# Designing a minibinder for a winged helix-turn-helix protein

The target is a winged helix-turn-helix domain-containing protein from Serratia fonticola.

Target sequence: MVGYYLIDKKIVYNNDHGEILNLNEPEVKVKLSNPAAKCLQKLIDADHQIVSPDELIDDIWGQKGVIVGTNTLYQHIYILRKHLCSLGLDKNIIKTTPRSGFNIPQEFTIEPFQDEVEYVKQEDHQKQQQQVEEQPALAINASPPPKKQLIKKK

Starting binder sequence: NEIQERIDEYQNQARNTIVSFKIAMRLLREEAAAGLGEAETRRIAREIRERLGSYYREVLAALEAALAQ

This is the structural model for those sequences.
Amino acid sequence: MVGYYLIDKKIVYNNDHGEILNLNEPEVKVKLSNPAAKCLQKLIDADHQIVSPDELIDDIWGQKGVIVGTNTLYQHIYILRKHLCSLGLDKNIIKTTPRSGFNIPQEFTIEPFQDEVEYVKQEDHQKQQQQVEEQPALAINASPPPKKQLIKKK
Amino acid sequence: NEIQERIDEYQNQARNTIVSFKIAMRLLREEAAAGLGEAETRRIAREIRERLGSYYREVLAALEAALAQ
Repeated sequence: MVGYYLIDKKIVYNNDHGEILNLNEPEVKVKLSNPAAKCLQKLIDADHQIVSPDELIDDIWGQKGVIVGTNTLYQHIYILRKHLCSLGLDKNIIKTTPRSGFNIPQEFTIEPFQDEVEYVKQEDHQKQQQQVEEQPALAINASPPPKKQLIKKK
Repeated sequence: NEIQERIDEYQNQARNTIVSFKIAMRLLREEAAAGLGEAETRRIAREIRERLGSYYREVLAALEAALAQ
């Protein structure tokens, strides 16, 4: 489970706390409402594909048994877009395609970031922790390899 | 209580700062490997380093004041 996403190489989304923050000035952050955070996560999970309004409404409110109209969704999209722009993202970071839905366009990269401290503390995801050669070399954090490429260590 | 809530918020901010620094360093490494924008990469790294130093000192000072009292 990944706790962070880097959006457009500019904004860090802290999934665990529903926060977006500026990469270069991380004390400048915005706490997203639950609907806005779920909307953002759904758009991220869609991998730049268009998500219909009905899919978003169902994901955000349908599982709670709450019936909302598209106006409510559009208000949250507006607020989410406004927050993302206030932290420096392009106004088109969430694109609206009339009659189809919303997406994060392909030109805005989204990169998951797994922090080893976060991973170890909160969750047990053996696969993610095994991928890091950057520790291994280390395995890392201070230790030695057999090939002398450096040391794996202690 | 109110002090514990402040400690938790500072810890979250500190973690956000550390993770942001790690991400920024990864981006700089990627740009250097690609050979693009070395001057821009150095400028960005310097700006991040300055902001992290200032923020980190503020957070540490606040935590020490709260815990030492």

All structures and binding effects here are computed, and only experiments could confirm them.

## Alanine 24 to threonine

Does mutating alanine 24 to threonine give the target a stronger partner than the starting binder?

Prediction: No, an equivalent one. Neither sequence has a reliably modelled position on the target, so this first-helix mutation has no contacts to interpret. The starting binder remains the parent sequence, the best so far.

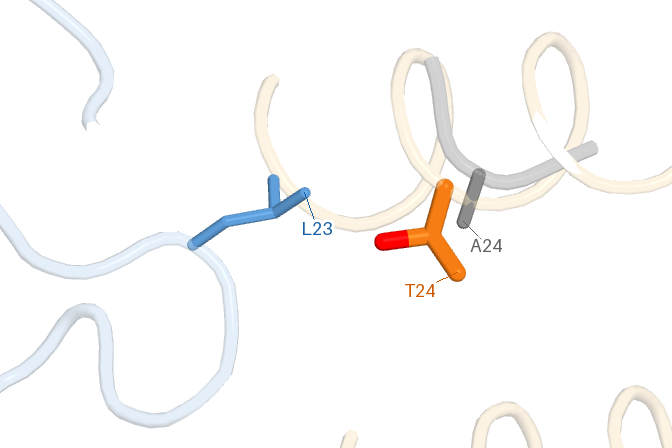
Alanine 24 to threonine near target Leu23, with the old side chain gray, the new one orange and target residues blue. The close-ups each come from a single predicted structure, whose polar contacts are dashed; the text goes by what most predictions agree on, which may be fewer bonds.

## Asparagine 16 to valine

What happens to binding when the binder carries the mutation asparagine 16 to valine?

Prediction: Binding probably improves greatly. The binder now adopts a defined position, with Val16 in its first helix resting against target Leu21. Pairing these nonpolar side chains may help it settle in this sequence context. The mutant becomes the parent sequence.

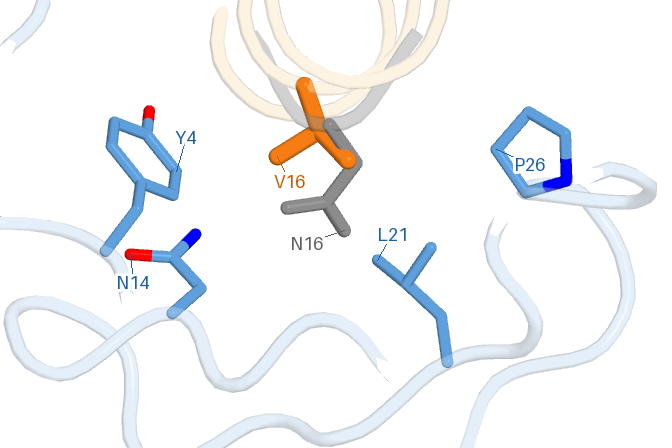
Asparagine 16 to valine, with target Tyr4, Asn14, Leu21 and Pro26.

## Phenylalanine 21 to asparagine

True or false: mutating phenylalanine 21 to asparagine strengthens binding.

Prediction: False; binding gets much weaker. Binder Phe21 has no consistent target contact, yet without it the first helix cannot be placed reliably. Contacts do not explain this, though the ring may support the binder's own fold. Phe21 stays.

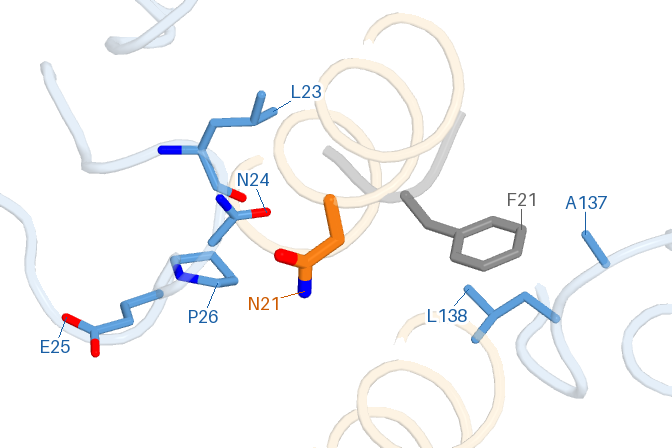
Phenylalanine 21 to asparagine, with target Leu23, Asn24 and Pro26.

## Leucine 52 to histidine

Up, down or flat: how does mutating leucine 52 to histidine affect binding?

Prediction: Up. In the binder's second helix, Leu52 lies against target Pro26. The binder shifts, and His52 keeps that contact, adds target Asn24 and hydrogen bonds to the backbone of target Leu23. A ring that can both pack and hydrogen bond seems to suit this loop. His52 joins the parent sequence.

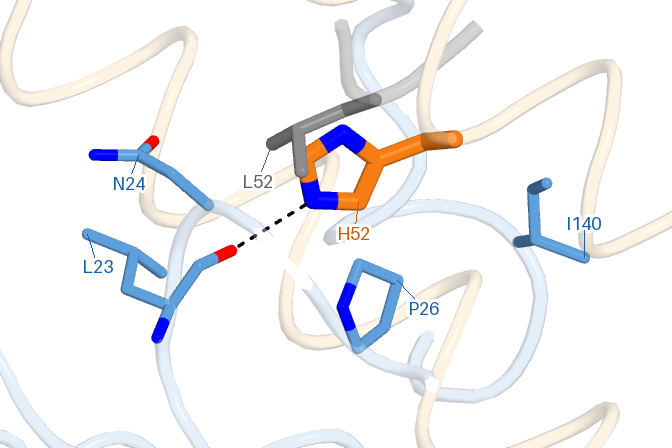
Leucine 52 to histidine, with target Leu23, Asn24 and Pro26.

## Serine 20 to histidine and leucine 27 to valine

Consider serine 20 to histidine with leucine 27 to valine. Does the pair raise, lower or preserve binding?

Prediction: It lowers binding sharply. In the first helix, His20 presses on target Val12 and Leu21, which serine only grazes. Leu27 packs against target Leu6 and Lys9, whereas the shorter valine just brushes target Leu6 and Leu23.

The binder moves, gaining a salt bridge from its Glu30 to target Lys9 but bringing that glutamate near the like-charged target Glu111. Binder Asn12 loses its hydrogen bonds to target Asn14 and Glu19, and binder Val16 leaves target Leu21. Either mutation could be responsible, and neither is kept.

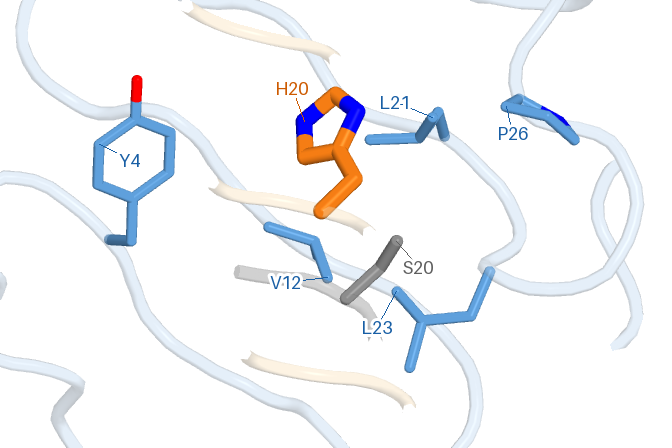
Serine 20 to histidine, with target Val12, Leu21, Leu23 and Pro26.

## Arginine 15 to valine and arginine 51 to tyrosine

Do arginine 15 to valine and arginine 51 to tyrosine together give the target a stronger partner?

Prediction: No, a much weaker one. Binder Arg15 only skims target Tyr4, His17 and Val117, while binder Arg51 hydrogen bonds to the backbone of target Asn24 and lies against target Glu25. The mutant has no dependable placement. Losing two positive charges near an acidic surface may matter, but their effects cannot be separated. Both arginines stay.

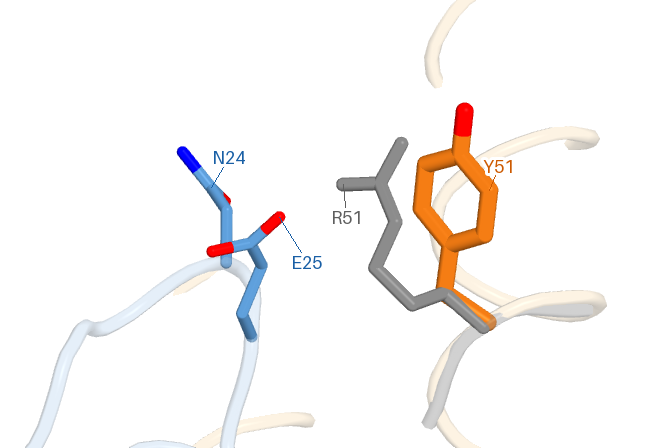
Arginine 51 to tyrosine, with target Asn24 and Glu25.

## Arginine 6 to methionine

What happens to binding with the mutation arginine 6 to methionine?

Prediction: Binding probably deteriorates. The binder shifts, but neither side chain at this early first-helix position touches the target consistently, so contacts offer no explanation. Arg6 stays.

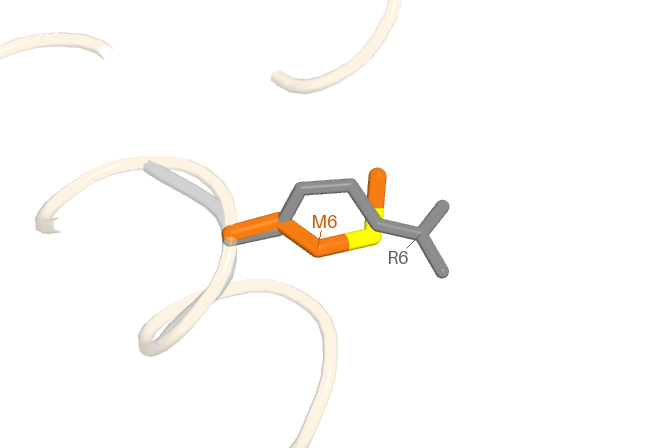
Arginine 6 to methionine, with no target residue close enough to show.

## Alanine 24 to serine

True or false: mutating alanine 24 to serine strengthens binding.

Prediction: False; binding is essentially unchanged. Binder Ala24 packs against target Leu23, which the more polar serine only grazes. As the binder shifts, its Arg51 meets target Pro26, while its Thr17 and His52 lose packing with target Pro26 and Asn24, respectively. The parent sequence keeps Ala24.

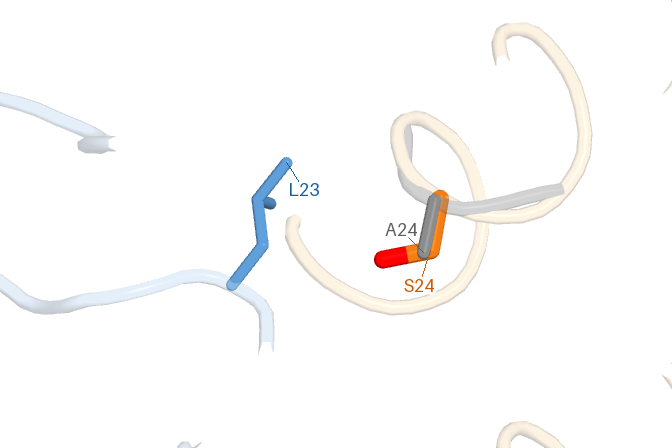
Alanine 24 to serine, with target Leu23.

## Arginine 51 to lysine

Up, down or flat: how does mutating arginine 51 to lysine affect binding?

Prediction: Flat. Lysine keeps the charge on the second helix but gives up the backbone hydrogen bond to target Asn24, only brushing that residue and target Glu25. The bond therefore seems dispensable. Arg51 is retained.

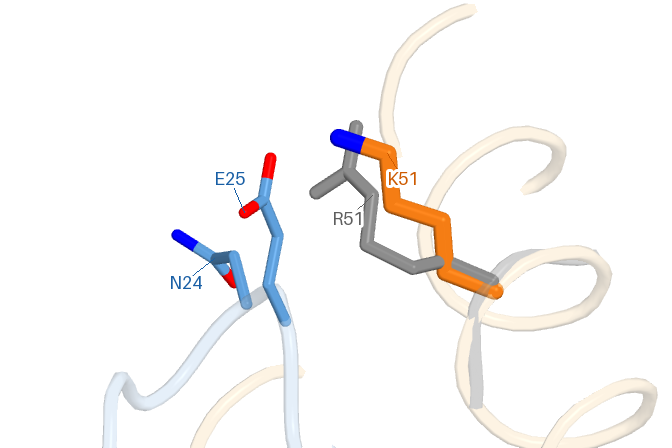
Arginine 51 to lysine, with target Asn24 and Glu25.

## Serine 20 to glycine

Consider serine 20 to glycine. Does it raise, lower or preserve binding?

Prediction: It lowers binding. Binder Ser20 lightly touches target Val12, Leu21, Leu23 and Pro26, but glycine reaches only Leu23. Binder Thr17 and His52 also lose packing with target Pro26 and Asn24, respectively. Glycine may leave this nonpolar patch underfilled and loosen the helix. The mutation is dropped.

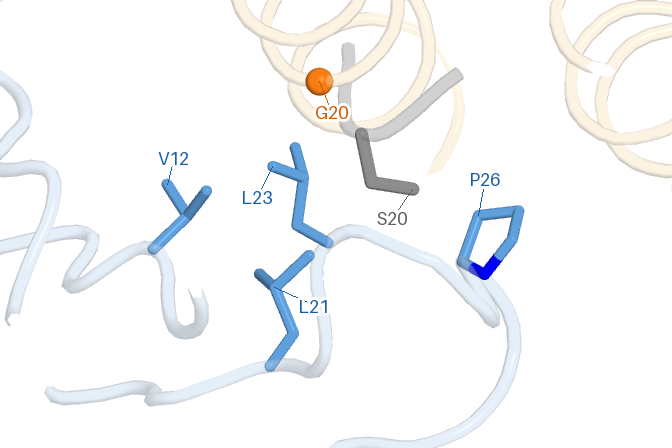
Serine 20 to glycine, with target Val12, Leu21, Leu23 and Pro26.

## Glutamine 13 to methionine

Does mutating glutamine 13 to methionine give the target a stronger partner?

Prediction: No, an equivalent one. Gln13 in the first helix rests on target Lys29, and methionine makes only glancing contact there. Binder Tyr56 gains packing with target Leu138, perhaps offsetting the loss. Gln13 stays.

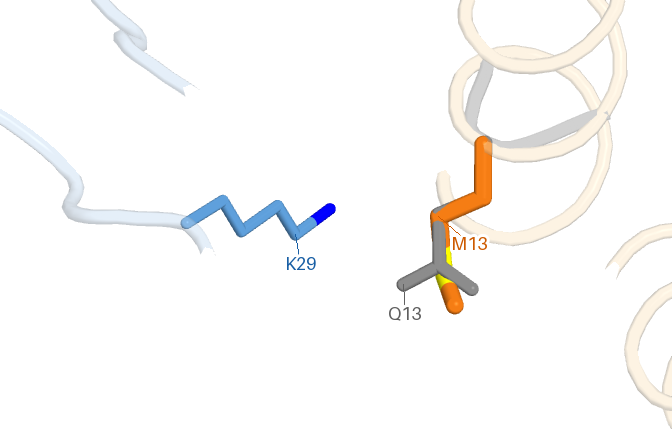
Glutamine 13 to methionine, with target Lys29.

## Glutamate 64 to isoleucine

What happens to binding with the mutation glutamate 64 to isoleucine?

Prediction: Binding probably stays level. Neither side chain, late in the second helix, has lasting target contact. Elsewhere, binder Arg15 gains a salt bridge with target Glu118, and binder His52 loses packing with target Asn24. Glu64 stays.

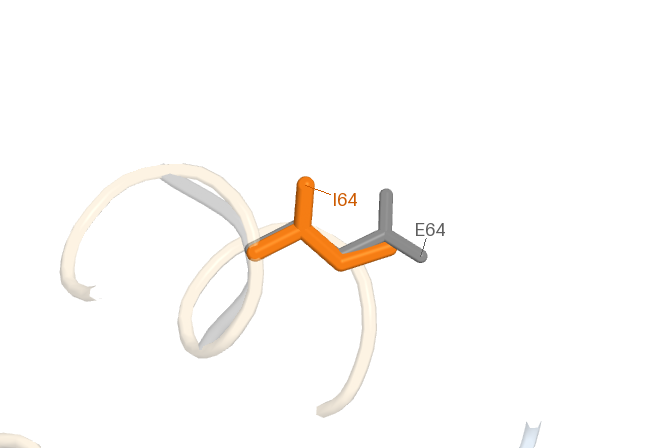
Glutamate 64 to isoleucine, with no target residue close enough to show.

## Serine 20 to leucine and leucine 60 to lysine

True or false: serine 20 to leucine with leucine 60 to lysine strengthens binding.

Prediction: True, binding improves. Binder Leu20 packs against target Val12, Leu21, Leu23 and Pro26, a nonpolar patch that serine only skims. Position 60 in the second helix has no regular target contact before or after. Binder Arg15 gains packing with target Glu118, while binder Asn12 loses its hydrogen bond to target Asn14 and binder Thr17 leaves target Pro26.

Filling the patch is a plausible benefit, but neither mutation can take the credit alone. Both enter the parent sequence.

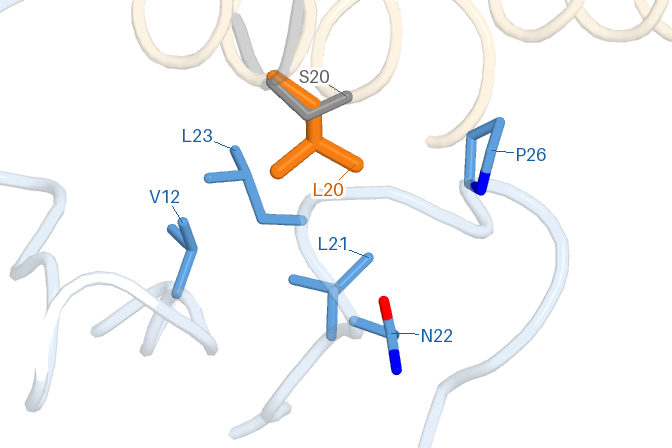
Serine 20 to leucine, with target Val12, Leu21, Leu23 and Pro26.

## Tyrosine 55 to leucine and lysine 60 to valine

Up, down or flat: how does tyrosine 55 to leucine with lysine 60 to valine affect binding?

Prediction: Down, by a wide margin. Binder Tyr55 lies against target Pro26 and Glu27, while binder Lys60 has no steady contact. The mutant's placement is unreliable. Aromatic rings often stack well on proline, so losing tyrosine may hurt, but valine could contribute too. Neither mutation is kept.

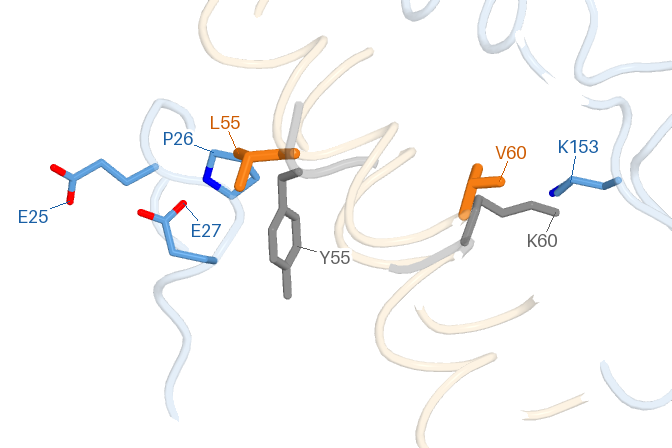
Tyrosine 55 to leucine and lysine 60 to valine, with target Glu25, Pro26 and Glu27.

## Arginine 49 to alanine

Consider arginine 49 to alanine. Does it raise, lower or preserve binding?

Prediction: It lowers binding greatly. Arg49 in the second helix only grazes target Ile140, yet the mutant has no well-defined position on the target. So slight a contact hardly explains the loss. Arg49 stays.

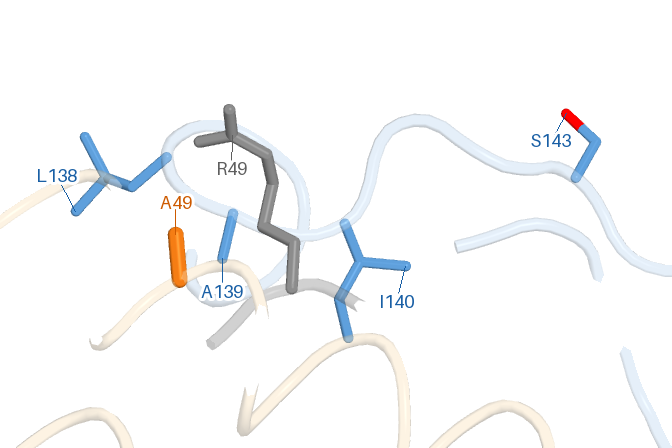
Arginine 49 to alanine, with target Leu138, Ala139 and Ile140.

## Valine 16 to asparagine and leucine 20 to serine

Do valine 16 to asparagine and leucine 20 to serine together give the target a stronger partner?

Prediction: No, an equivalent one. Both mutations restore starting residues. Binder Ser20 again only skims the nonpolar patch, but binder Asn16 keeps the packing on target Leu21 and hydrogen bonds to target Tyr4, Asn14 and Glu19. Binder Asn12 also regains its bond to target Asn14.

Polar contacts may be compensating for lost packing. With His52 and Lys60 present, the binder apparently does not need Val16 and Leu20. The parent sequence is unchanged.

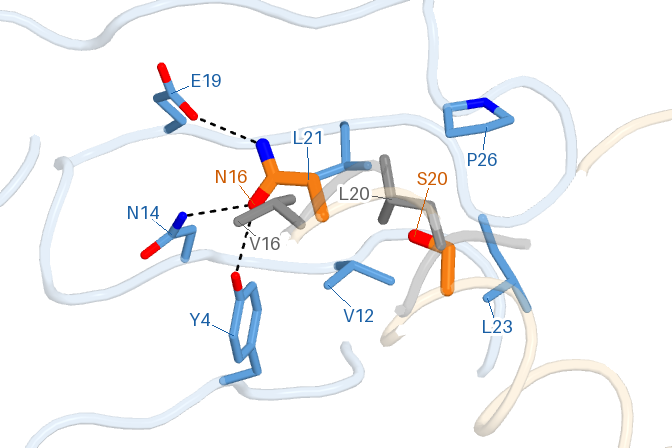
Valine 16 to asparagine and leucine 20 to serine, with target Tyr4, Val12, Asn14, Glu19 and Leu21.

## What this target wants from a binder

The best design carries Val16, Leu20, His52 and Lys60. It is predicted to bind far better than the starting binder, with a confidently modelled interface.

Final binder sequence: NEIQERIDEYQNQARVTIVLFKIAMRLLREEAAAGLGEAETRRIAREIRERHGSYYREVKAALEAALAQ

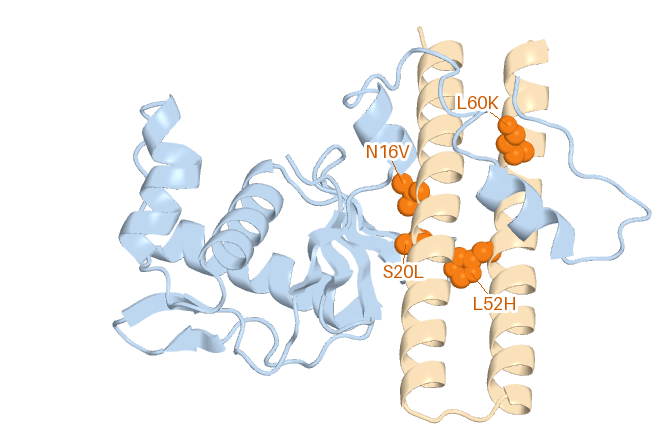
The final complex, with the target pale blue, the binder pale orange and side chains that differ from the start as orange spheres.

The predictions favor a largely nonpolar face on the first helix. Binder Val16, Val19, Leu20, Ile23, Ala24 and Leu27 together cover target Tyr4, Leu6, Val12, Leu21, Leu23 and Phe113. Asparagine at binder position 16 with serine at 20 does about as well in the final background.

Around that face, the model pairs opposite charges: binder Glu9, Arg15, Lys22, Arg26 and Glu30 meet target Lys29, Glu118, Asp115, Glu111 and Lys9, respectively. Most of these pairs are not tested individually.

On the second helix, the predictions favor His52 for hydrogen bonding and packing against the target loop from Leu23 to Pro26. Binder Tyr55 packs alongside it, and either arginine or lysine suits binder position 51.

The predictions argue against glycine at binder position 20 and against the paired mutations tried at 20 and 27, 15 and 51, and 55 and 60. They also favor keeping binder Arg6, Arg49 and Phe21, which rests on target Ile140 in the final model. Replacing any of these three weakens predicted binding, even though each has little or no target contact when mutated.